# Residue replacements in a minibinder against a Rhizobiaceae helix-turn-helix transcriptional regulator

Target sequence: MSSYEANTPAQVHQFPDILALGIVQLLDEADKHIGDPDAVRSCLDRARAMLRAPDVSHRKLADSRMARWQVKRVVDHVRENIDTTIRCEDLANLCRLSVSHFSKVFRQTFDTSPHAYVLEMRIEHAKRLLMETDEPLALIALACGLSDQSHFSRSFRHQTGETPRAWRRKCSRFGC

Starting binder sequence: SPRRERMALLRQILAILDQMAQELLKRPEGEEKDRIRREIIKEWRAHQRELSKLEAEDARDAA

None of these binders was made or assayed, and all structures and outcomes were computed.

## Round 1: p.Arg37Ile and p.Ile41Gln

Judged against the starting design, the binder carrying p.Arg37Ile and p.Ile41Gln in helix 2 had a looser predicted hold on the target. Binder Arg37 had hydrogen-bonded to the backbone of target Asp83 and lain against Leu142, while binder Ile41 had packed against target Leu142 and Ala143. The variant could not be placed reliably. Removing a hydrogen-bond donor and putting an amide on a nonpolar surface were both plausible causes, and neither replacement was kept.

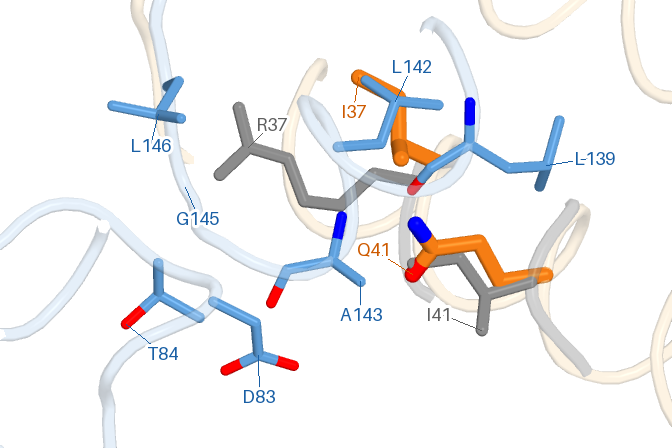
Binder p.Arg37Ile and p.Ile41Gln overlaid on the earlier pose near target Asp83, Leu142 and Ala143, with old side chains gray, new ones orange and target residues blue. These views use one predicted model apiece and draw its polar contacts as dashes; some don't hold up in repeat predictions, and the text doesn't count them.

## Round 2: p.Glu29Asp and p.Ile41Val

Binding was evaluated for p.Glu29Asp with p.Ile41Val, which together were predicted to help greatly. In the binder's loop, Glu29 had rested against target Ser147, whereas the shorter Asp29 hydrogen-bonded to it. Binder Val41 retained target Leu142 and Ala143 and added Leu139. Binder Arg37 also gained contact with target Gly145 and hydrogen bonds to the backbone of Leu142 and Leu146. The smaller side chains may have let the binder seat more closely, although their contributions were not separated. This variant became the current lead.

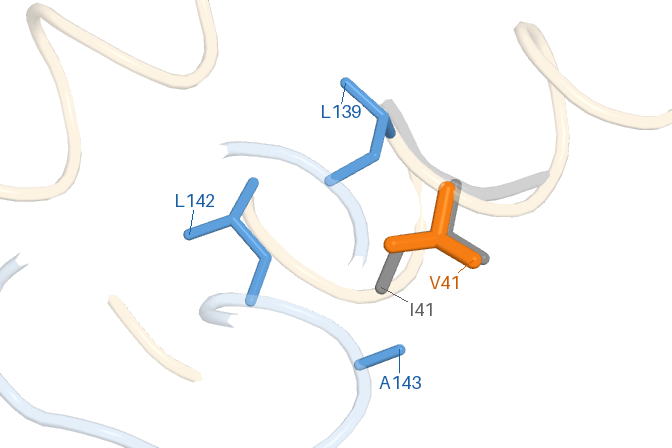
Binder p.Ile41Val beside target Leu139, Leu142 and Ala143.

## Round 3: p.Val41Ala

For p.Val41Ala, the computed call was much worse. Binder Val41 had covered target Leu139, Leu142 and Ala143, and with alanine no dependable complex emerged. A lone methyl group was probably too small for this hydrophobic patch, which had accommodated both valine and isoleucine. Val41 was retained.

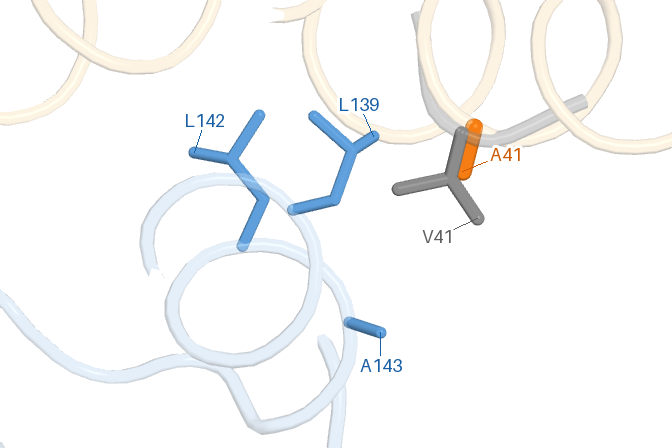
Binder p.Val41Ala overlaid on the earlier pose beside target Leu139, Leu142 and Ala143.

## Round 4: p.Asp29Ala and p.Trp44Tyr

The pairing of p.Asp29Ala and p.Trp44Tyr tended to leave predicted binding alone. Binder Ala29 could not hydrogen-bond to target Ser147, and binder Arg37 lost its bond to the backbone of target Leu146. In binder helix 2, Tyr44 kept tryptophan's contacts with target Pro136 and Leu139, but not with Glu135. Either these losses mattered little or the replacements offset each other. The current lead was unchanged.

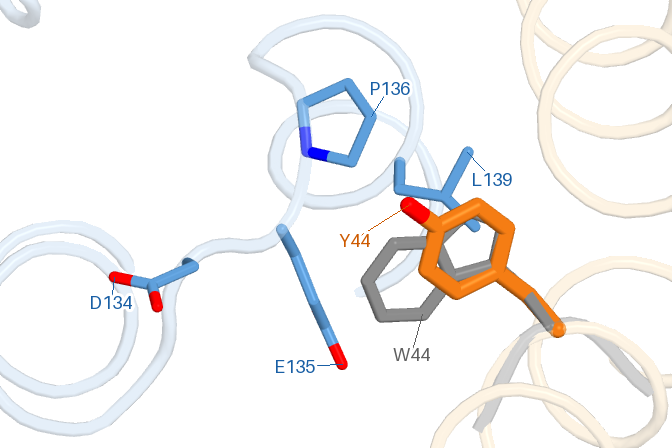
Binder p.Trp44Tyr beside target Glu135, Pro136 and Leu139.

## Round 5: p.Leu24Phe and p.Val41Ala

Relative to the current lead, p.Leu24Phe with p.Val41Ala gave a far looser predicted hold. Leu24 in binder helix 1 and Val41 in helix 2 had both touched target Leu142, and the variant's placement was uncertain. Because p.Val41Ala had been highly unfavorable alone, the result said little about phenylalanine, except that its bulk did not rescue the design. Both replacements were discarded.

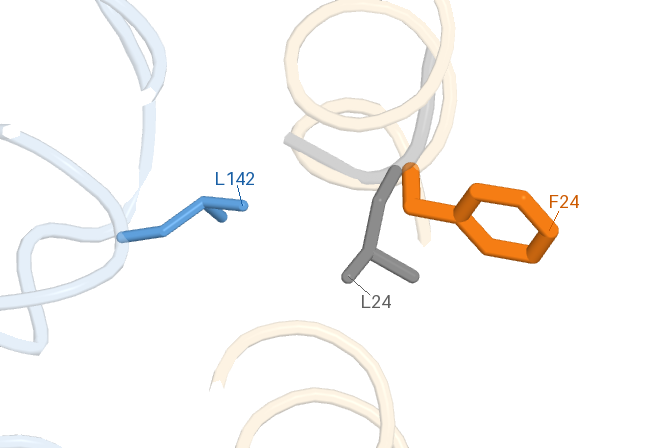
Binder p.Leu24Phe overlaid on the earlier pose beside target Leu142.

## Round 6: p.Leu25Arg and p.Asp34Asn

When p.Leu25Arg and p.Asp34Asn were evaluated together, they severely hurt modelled binding. Leu25 in binder helix 1 had packed against target Ala138, Ala141, Leu142, Asp148 and Gln149. Asp34 in binder helix 2 had lain against target Thr84 and Thr85, hydrogen-bonding to the side chain and backbone of Thr85. No convincing binding mode remained. Arginine may have brought charge into a largely nonpolar site, or asparagine may have been a weaker acceptor than aspartate. Neither was adopted.

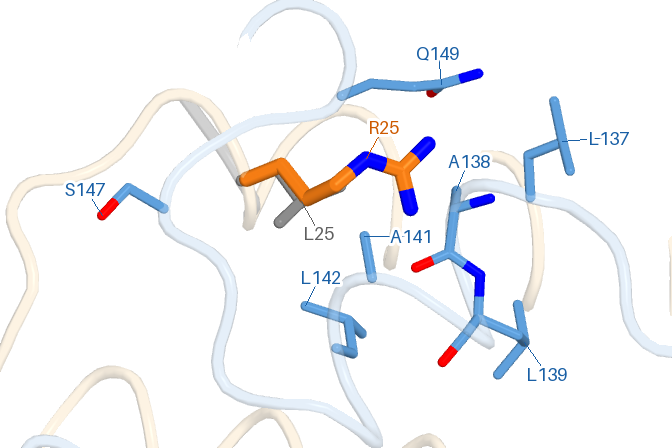
Binder p.Leu25Arg overlaid on the earlier pose near target Ala138, Ala141, Leu142 and Gln149.

## Round 7: p.Asp18Lys and p.Asp34Ser

The predicted verdict on p.Asp18Lys with p.Asp34Ser was far worse. Asp18 in binder helix 1 had touched target Pro136 and Leu139, and binder Asp34 had engaged the target's Thr84–Thr85 loop. The variant's position on the target was unresolved. Serine may have been unable to reproduce the carboxylate's hydrogen bonds, but the charge reversal at position 18 could equally have contributed. Both aspartates stayed.

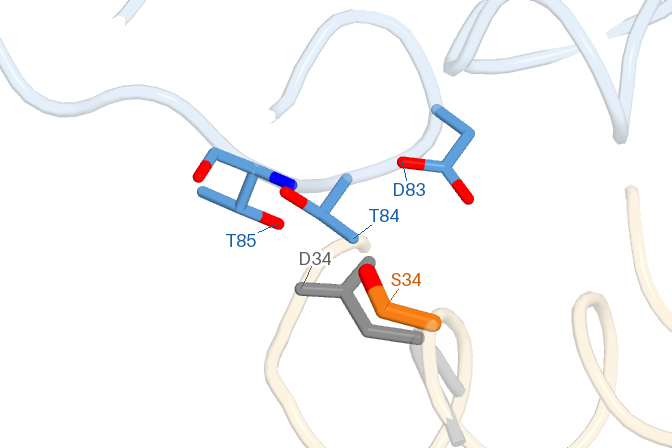
Binder p.Asp34Ser overlaid on the earlier pose near target Asp83, Thr84 and Thr85.

## Round 8: p.Gln22Gly and p.Leu24Glu

Combining p.Gln22Gly and p.Leu24Glu worsened predicted binding greatly. Binder Gln22 had only grazed target Ala138 and Gln149, while binder Leu24 had rested on target Leu142. The model settled on no trustworthy arrangement. Glycine could have destabilized binder helix 1, and glutamate would have put a charge beside a hydrophobic side chain. The pair was dropped.

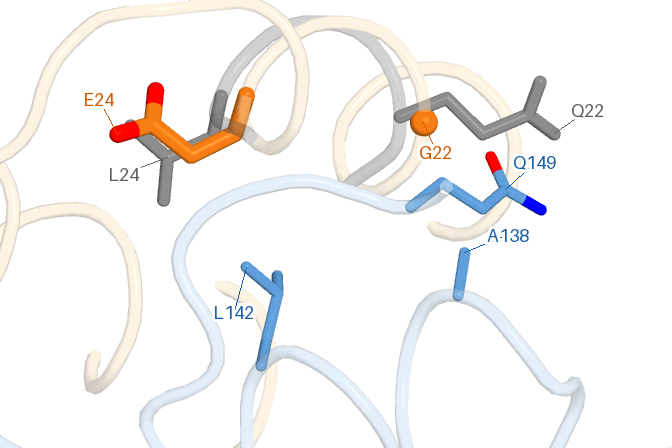
Binder p.Gln22Gly and p.Leu24Glu near target Ala138, Leu142 and Gln149.

## Round 9: p.Leu9Glu

Compared with the current lead, the p.Leu9Glu variant had a firmer predicted hold. Neither leucine nor glutamate at this position, early in binder helix 1, made a persistent contact with the target, so the contacts did not explain the gain. An indirect effect on the binder's helix or net charge was possible. The variant became the current lead.

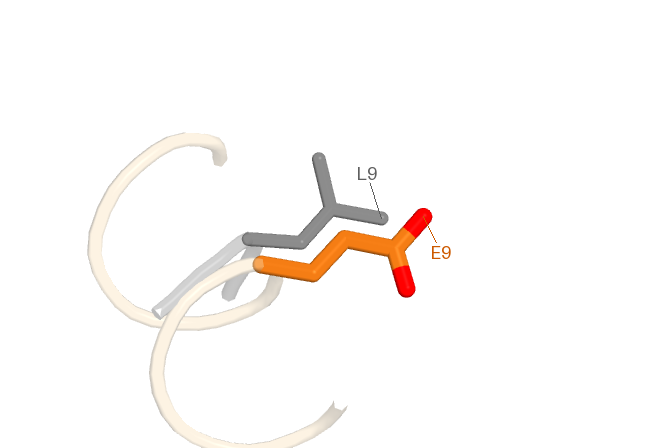
Binder p.Leu9Glu, with no target residue close enough to be drawn.

## Round 10: p.Leu24Ile and p.Leu25Gly

Evaluation of p.Leu24Ile with p.Leu25Gly showed substantial harm to computed binding. Binder Ile24 still met target Leu142, as leucine had. Binder Gly25, however, lost target Ala138, Ala141 and Leu142 and only brushed Ser147 and Asp148. The hydrogen bonds from binder Asp29 to target Ser147 and from binder Arg37 to the backbone of target Leu142 also disappeared. Although not isolated, removal of the Leu25 side chain seemed the likelier cause, as its packing may have steadied those bonds. Both leucines were kept.

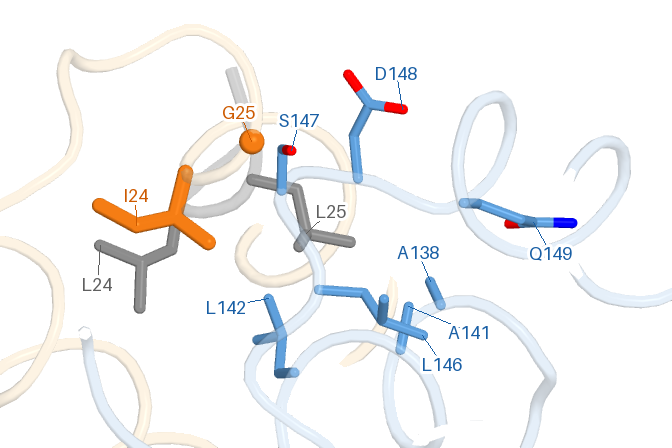
Binder p.Leu24Ile and p.Leu25Gly near target Ala138, Ala141, Leu142, Ser147 and Asp148.

## Round 11: p.Val41Ile and p.Trp44Tyr

For p.Val41Ile with p.Trp44Tyr, the modelled call was worse. Binder Ile41 touched target Leu139 as well as Leu142 and Ala143, whereas valine in the current lead touched only the latter pair. Binder Tyr44 kept target Pro136 and Leu139 but gave up Glu135, and binder Arg38 lost its packing against target Asp83. The added contact thus brought no net benefit. The larger isoleucine may have shifted helix 2, although tyrosine's part was not separated. The current lead stood.

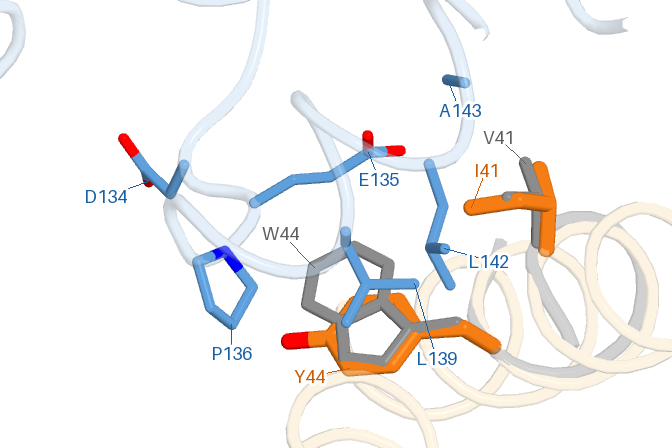
Binder p.Val41Ile and p.Trp44Tyr near target Glu135, Pro136, Leu139, Leu142 and Ala143.

## Round 12: p.Trp44Arg

On its own, p.Trp44Arg sharply worsened predicted binding. Binder Trp44 had spanned target Glu135, Pro136 and Leu139, and the arginine variant yielded no credible complex. Arginine might in principle have paired with Glu135, but the result suggested that covering the nonpolar proline and leucine with a ring mattered more. The replacement was rejected.

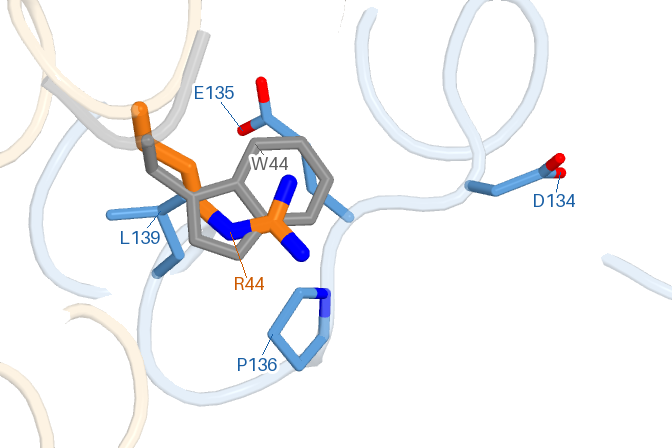
Binder p.Trp44Arg beside target Glu135, Pro136 and Leu139.

## Round 13: p.Asp34Glu and p.Arg37Glu

Against the current lead, the expected hold of the variant with p.Asp34Glu and p.Arg37Glu was much looser. Binder Asp34 had hydrogen-bonded to target Thr85, and binder Arg37 had bonded to the backbone of target Leu142 while lying against Leu142 and Gly145. The variant could not be positioned with confidence. Glutamate at 37 could not donate a hydrogen bond to a backbone carbonyl, and at 34 it may have been too long for the threonine loop. Neither was carried forward.

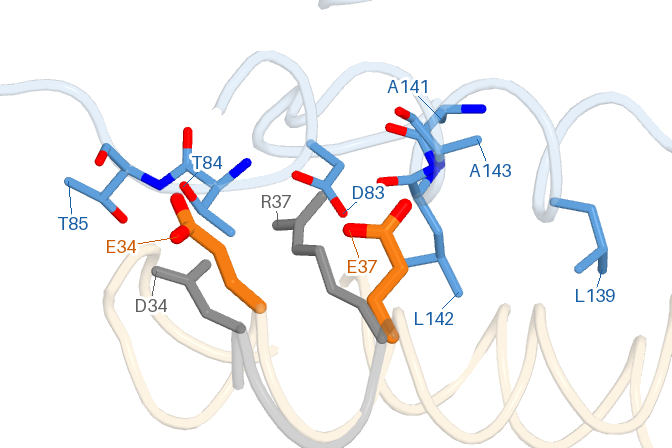
Binder p.Asp34Glu and p.Arg37Glu overlaid on the earlier pose near target Thr84, Thr85 and Leu142.

## Round 14: p.Lys33Arg

Binding was computed for p.Lys33Arg, which hurt it severely. Lys33 in binder helix 2 had hydrogen-bonded to the backbone of target Ser147, and with arginine no reliable placement was found. Since the charge was preserved, shape was the likelier problem: the broad guanidinium group may not have fitted where lysine's compact amine had. Lys33 remained.

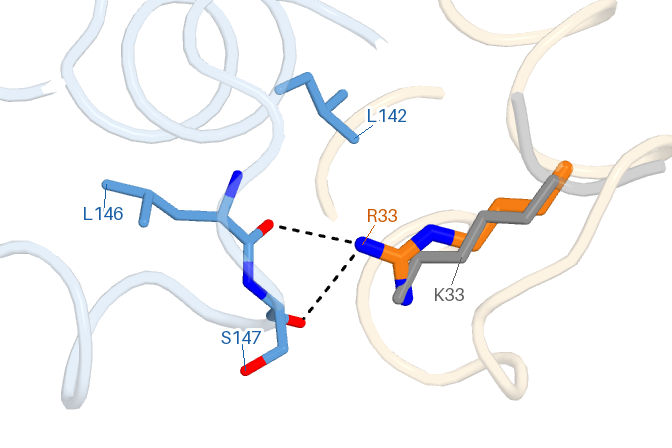
Binder p.Lys33Arg near target Leu142, Leu146 and Ser147.

## Round 15: p.Leu24Val and p.Trp44Tyr

The predicted call for p.Leu24Val with p.Trp44Tyr was better. Binder Val24 preserved the contact with target Leu142, and binder Tyr44 covered target Pro136 and Leu139 without tryptophan's contact with Glu135. No new contact accounted for the gain. Tyrosine had brought no net improvement in rounds 4 and 11, which hinted at a role for valine, but it had been paired differently each time. Both replacements entered the current lead.

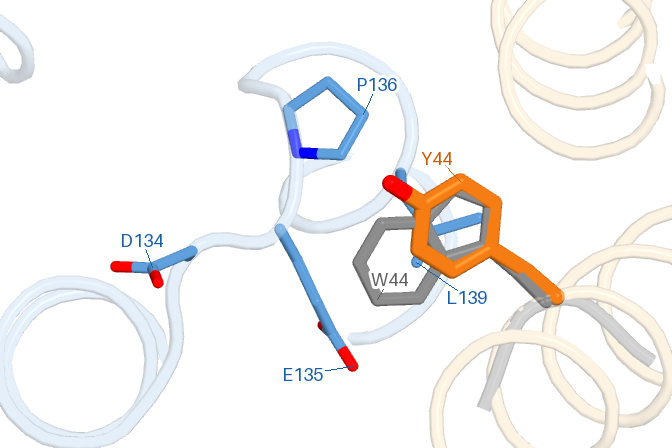
Binder p.Trp44Tyr beside target Glu135, Pro136 and Leu139.

## Round 16: p.Pro28Glu and p.Arg45Gln

Together, p.Pro28Glu and p.Arg45Gln made modelled binding far worse. Position 28 in the binder's loop had no lasting target contact with either side chain. In binder helix 2, the salt bridge from Arg45 to target Glu135 gave way to a hydrogen bond from Gln45, and Val41 lost contact with target Leu139. Losing the charge pair may have loosened this end of the helix, while removing proline may have made the loop more mobile. Neither replacement was retained.

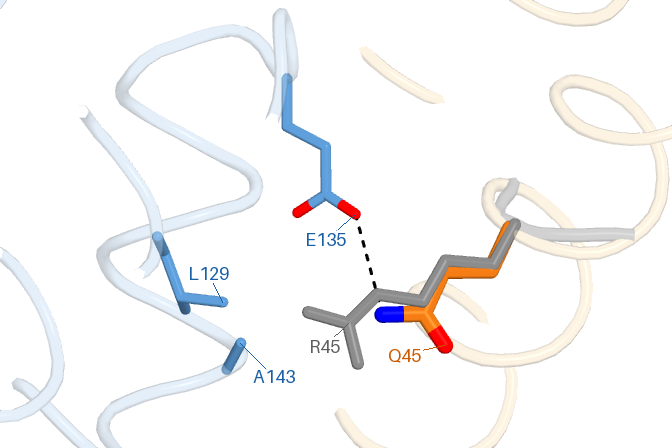
Binder p.Arg45Gln near target Leu129, Glu135 and Ala143.

## Round 17: p.Arg38Gly and p.Tyr44Trp

With p.Arg38Gly and p.Tyr44Trp, the predicted hold was far looser than that of the current lead. Binder Arg38 had formed a salt bridge with target Asp83 and packed against Asp83 and Thr84, all of which glycine forfeited. Binder Trp44 regained target Glu135 alongside Pro136 and Leu139. Because earlier leads had tolerated tryptophan, the lost salt bridge or a glycine-weakened helix 2 was the more probable cause. The current lead was unchanged.

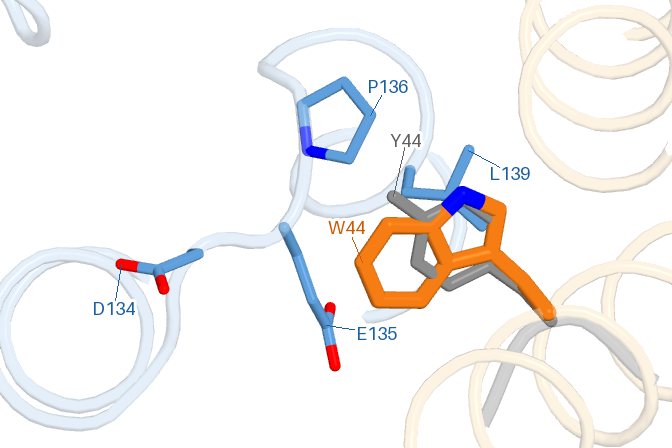
Binder p.Tyr44Trp beside target Glu135, Pro136 and Leu139.

## Round 18: p.Asp29Lys and p.Tyr44Phe

Assessed jointly, p.Asp29Lys and p.Tyr44Phe greatly hurt predicted binding. Binder Lys29 lost aspartate's hydrogen bond to target Ser147 and made only glancing contact with Thr85. Binder Phe44 packed against target Pro136 and Leu139, as tyrosine had. The variant with Ala29 had lacked the same bond without a net penalty, so lysine's length or positive charge may have been responsible, though a role for tyrosine's hydroxyl was not excluded. Both replacements were set aside.

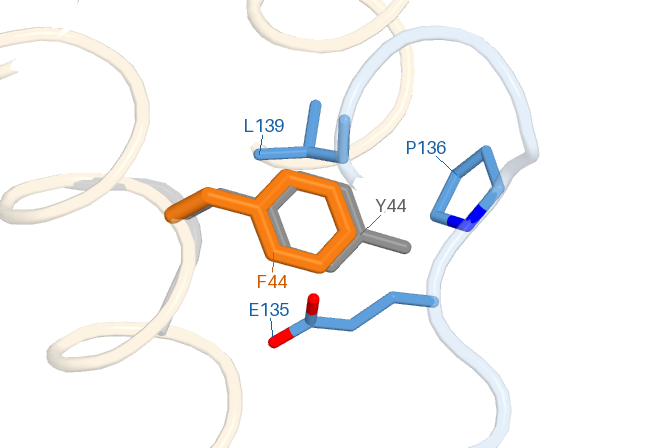
Binder p.Tyr44Phe beside target Glu135, Pro136 and Leu139.

## Round 19: p.Asp18Leu and p.Gln22Ile

The computed verdict for p.Asp18Leu with p.Gln22Ile was much worse. Binder Leu18 kept aspartate's contact with target Pro136, but binder Ile22 scarcely reached target Ala138, against which glutamine had packed. Binder Ala21 also lost Ala138. The more hydrophobic side chains may have displaced helix 1, although these modest contact changes did not fully explain so large a decline. Neither was kept.

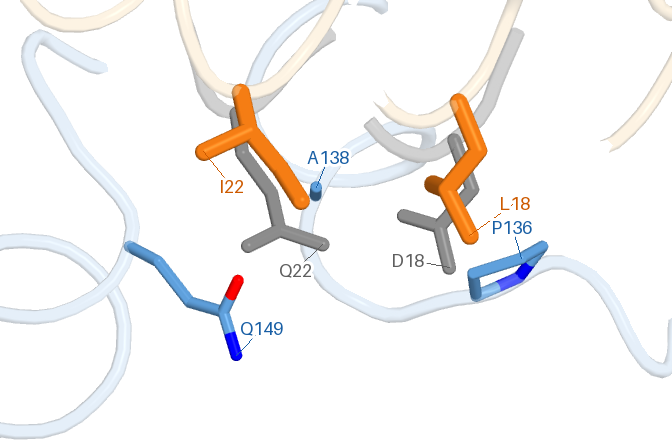
Binder p.Asp18Leu and p.Gln22Ile near target Pro136, Ala138 and Gln149.

## Final design and interface preferences

The best design came from round 15 and carried p.Leu9Glu, p.Leu24Val, p.Glu29Asp, p.Ile41Val and p.Trp44Tyr. It was predicted to bind far better than the starting design, with a confidently modelled interface.

Final binder sequence: SPRRERMAELRQILAILDQMAQEVLKRPDGEEKDRIRREIVKEYRAHQRELSKLEAEDARDAA

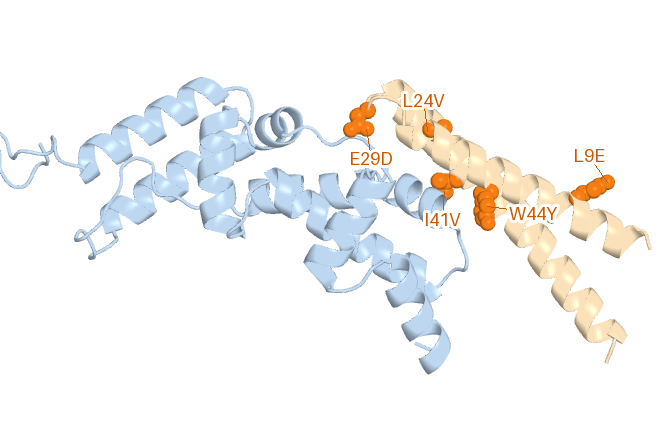
The final complex, with the target pale blue, the binder pale orange and side chains that differ from the start shown as orange spheres.

The predictions favored closely fitted nonpolar side chains around target Leu142 and its helical neighbors. Binder Ala21, Val24, Leu25, Ile40 and Val41 all met Leu142, with Leu25 extending to target Ala138 and Ala141, and Val41 to target Leu139 and Ala143. At binder position 41, alanine appeared too small, and designs with valine outperformed those with isoleucine. Position 44 favored an aromatic ring over target Pro136 and Leu139, with tyrosine or tryptophan present in every lead.

Around this patch, the predictions favored specific polar partners for the target's loops. Binder Lys33 bonded to the backbone of target Ser147, and binder Arg37 to that of target Asp83, Leu142 and Leu146. Binder Asp34 engaged target Thr85, while binder Arg38 and Arg45 formed salt bridges with target Asp83 and Glu135, respectively. Binder Asp29 bonded to target Ser147, although that bond appeared less essential. Away from the interface, glutamate was preferred to leucine at binder position 9.

The clearest replacements to avoid, each predicted to be highly unfavorable alone, were p.Val41Ala, p.Trp44Arg and the seemingly conservative p.Lys33Arg. On the less certain evidence of paired replacements, the predictions also disfavored glycine in the binder's helices, charge at positions 24 and 25, lysine at 29, hydrophobic residues at 18 and 22, and loss of Asp34, Arg37, Arg38 or Arg45.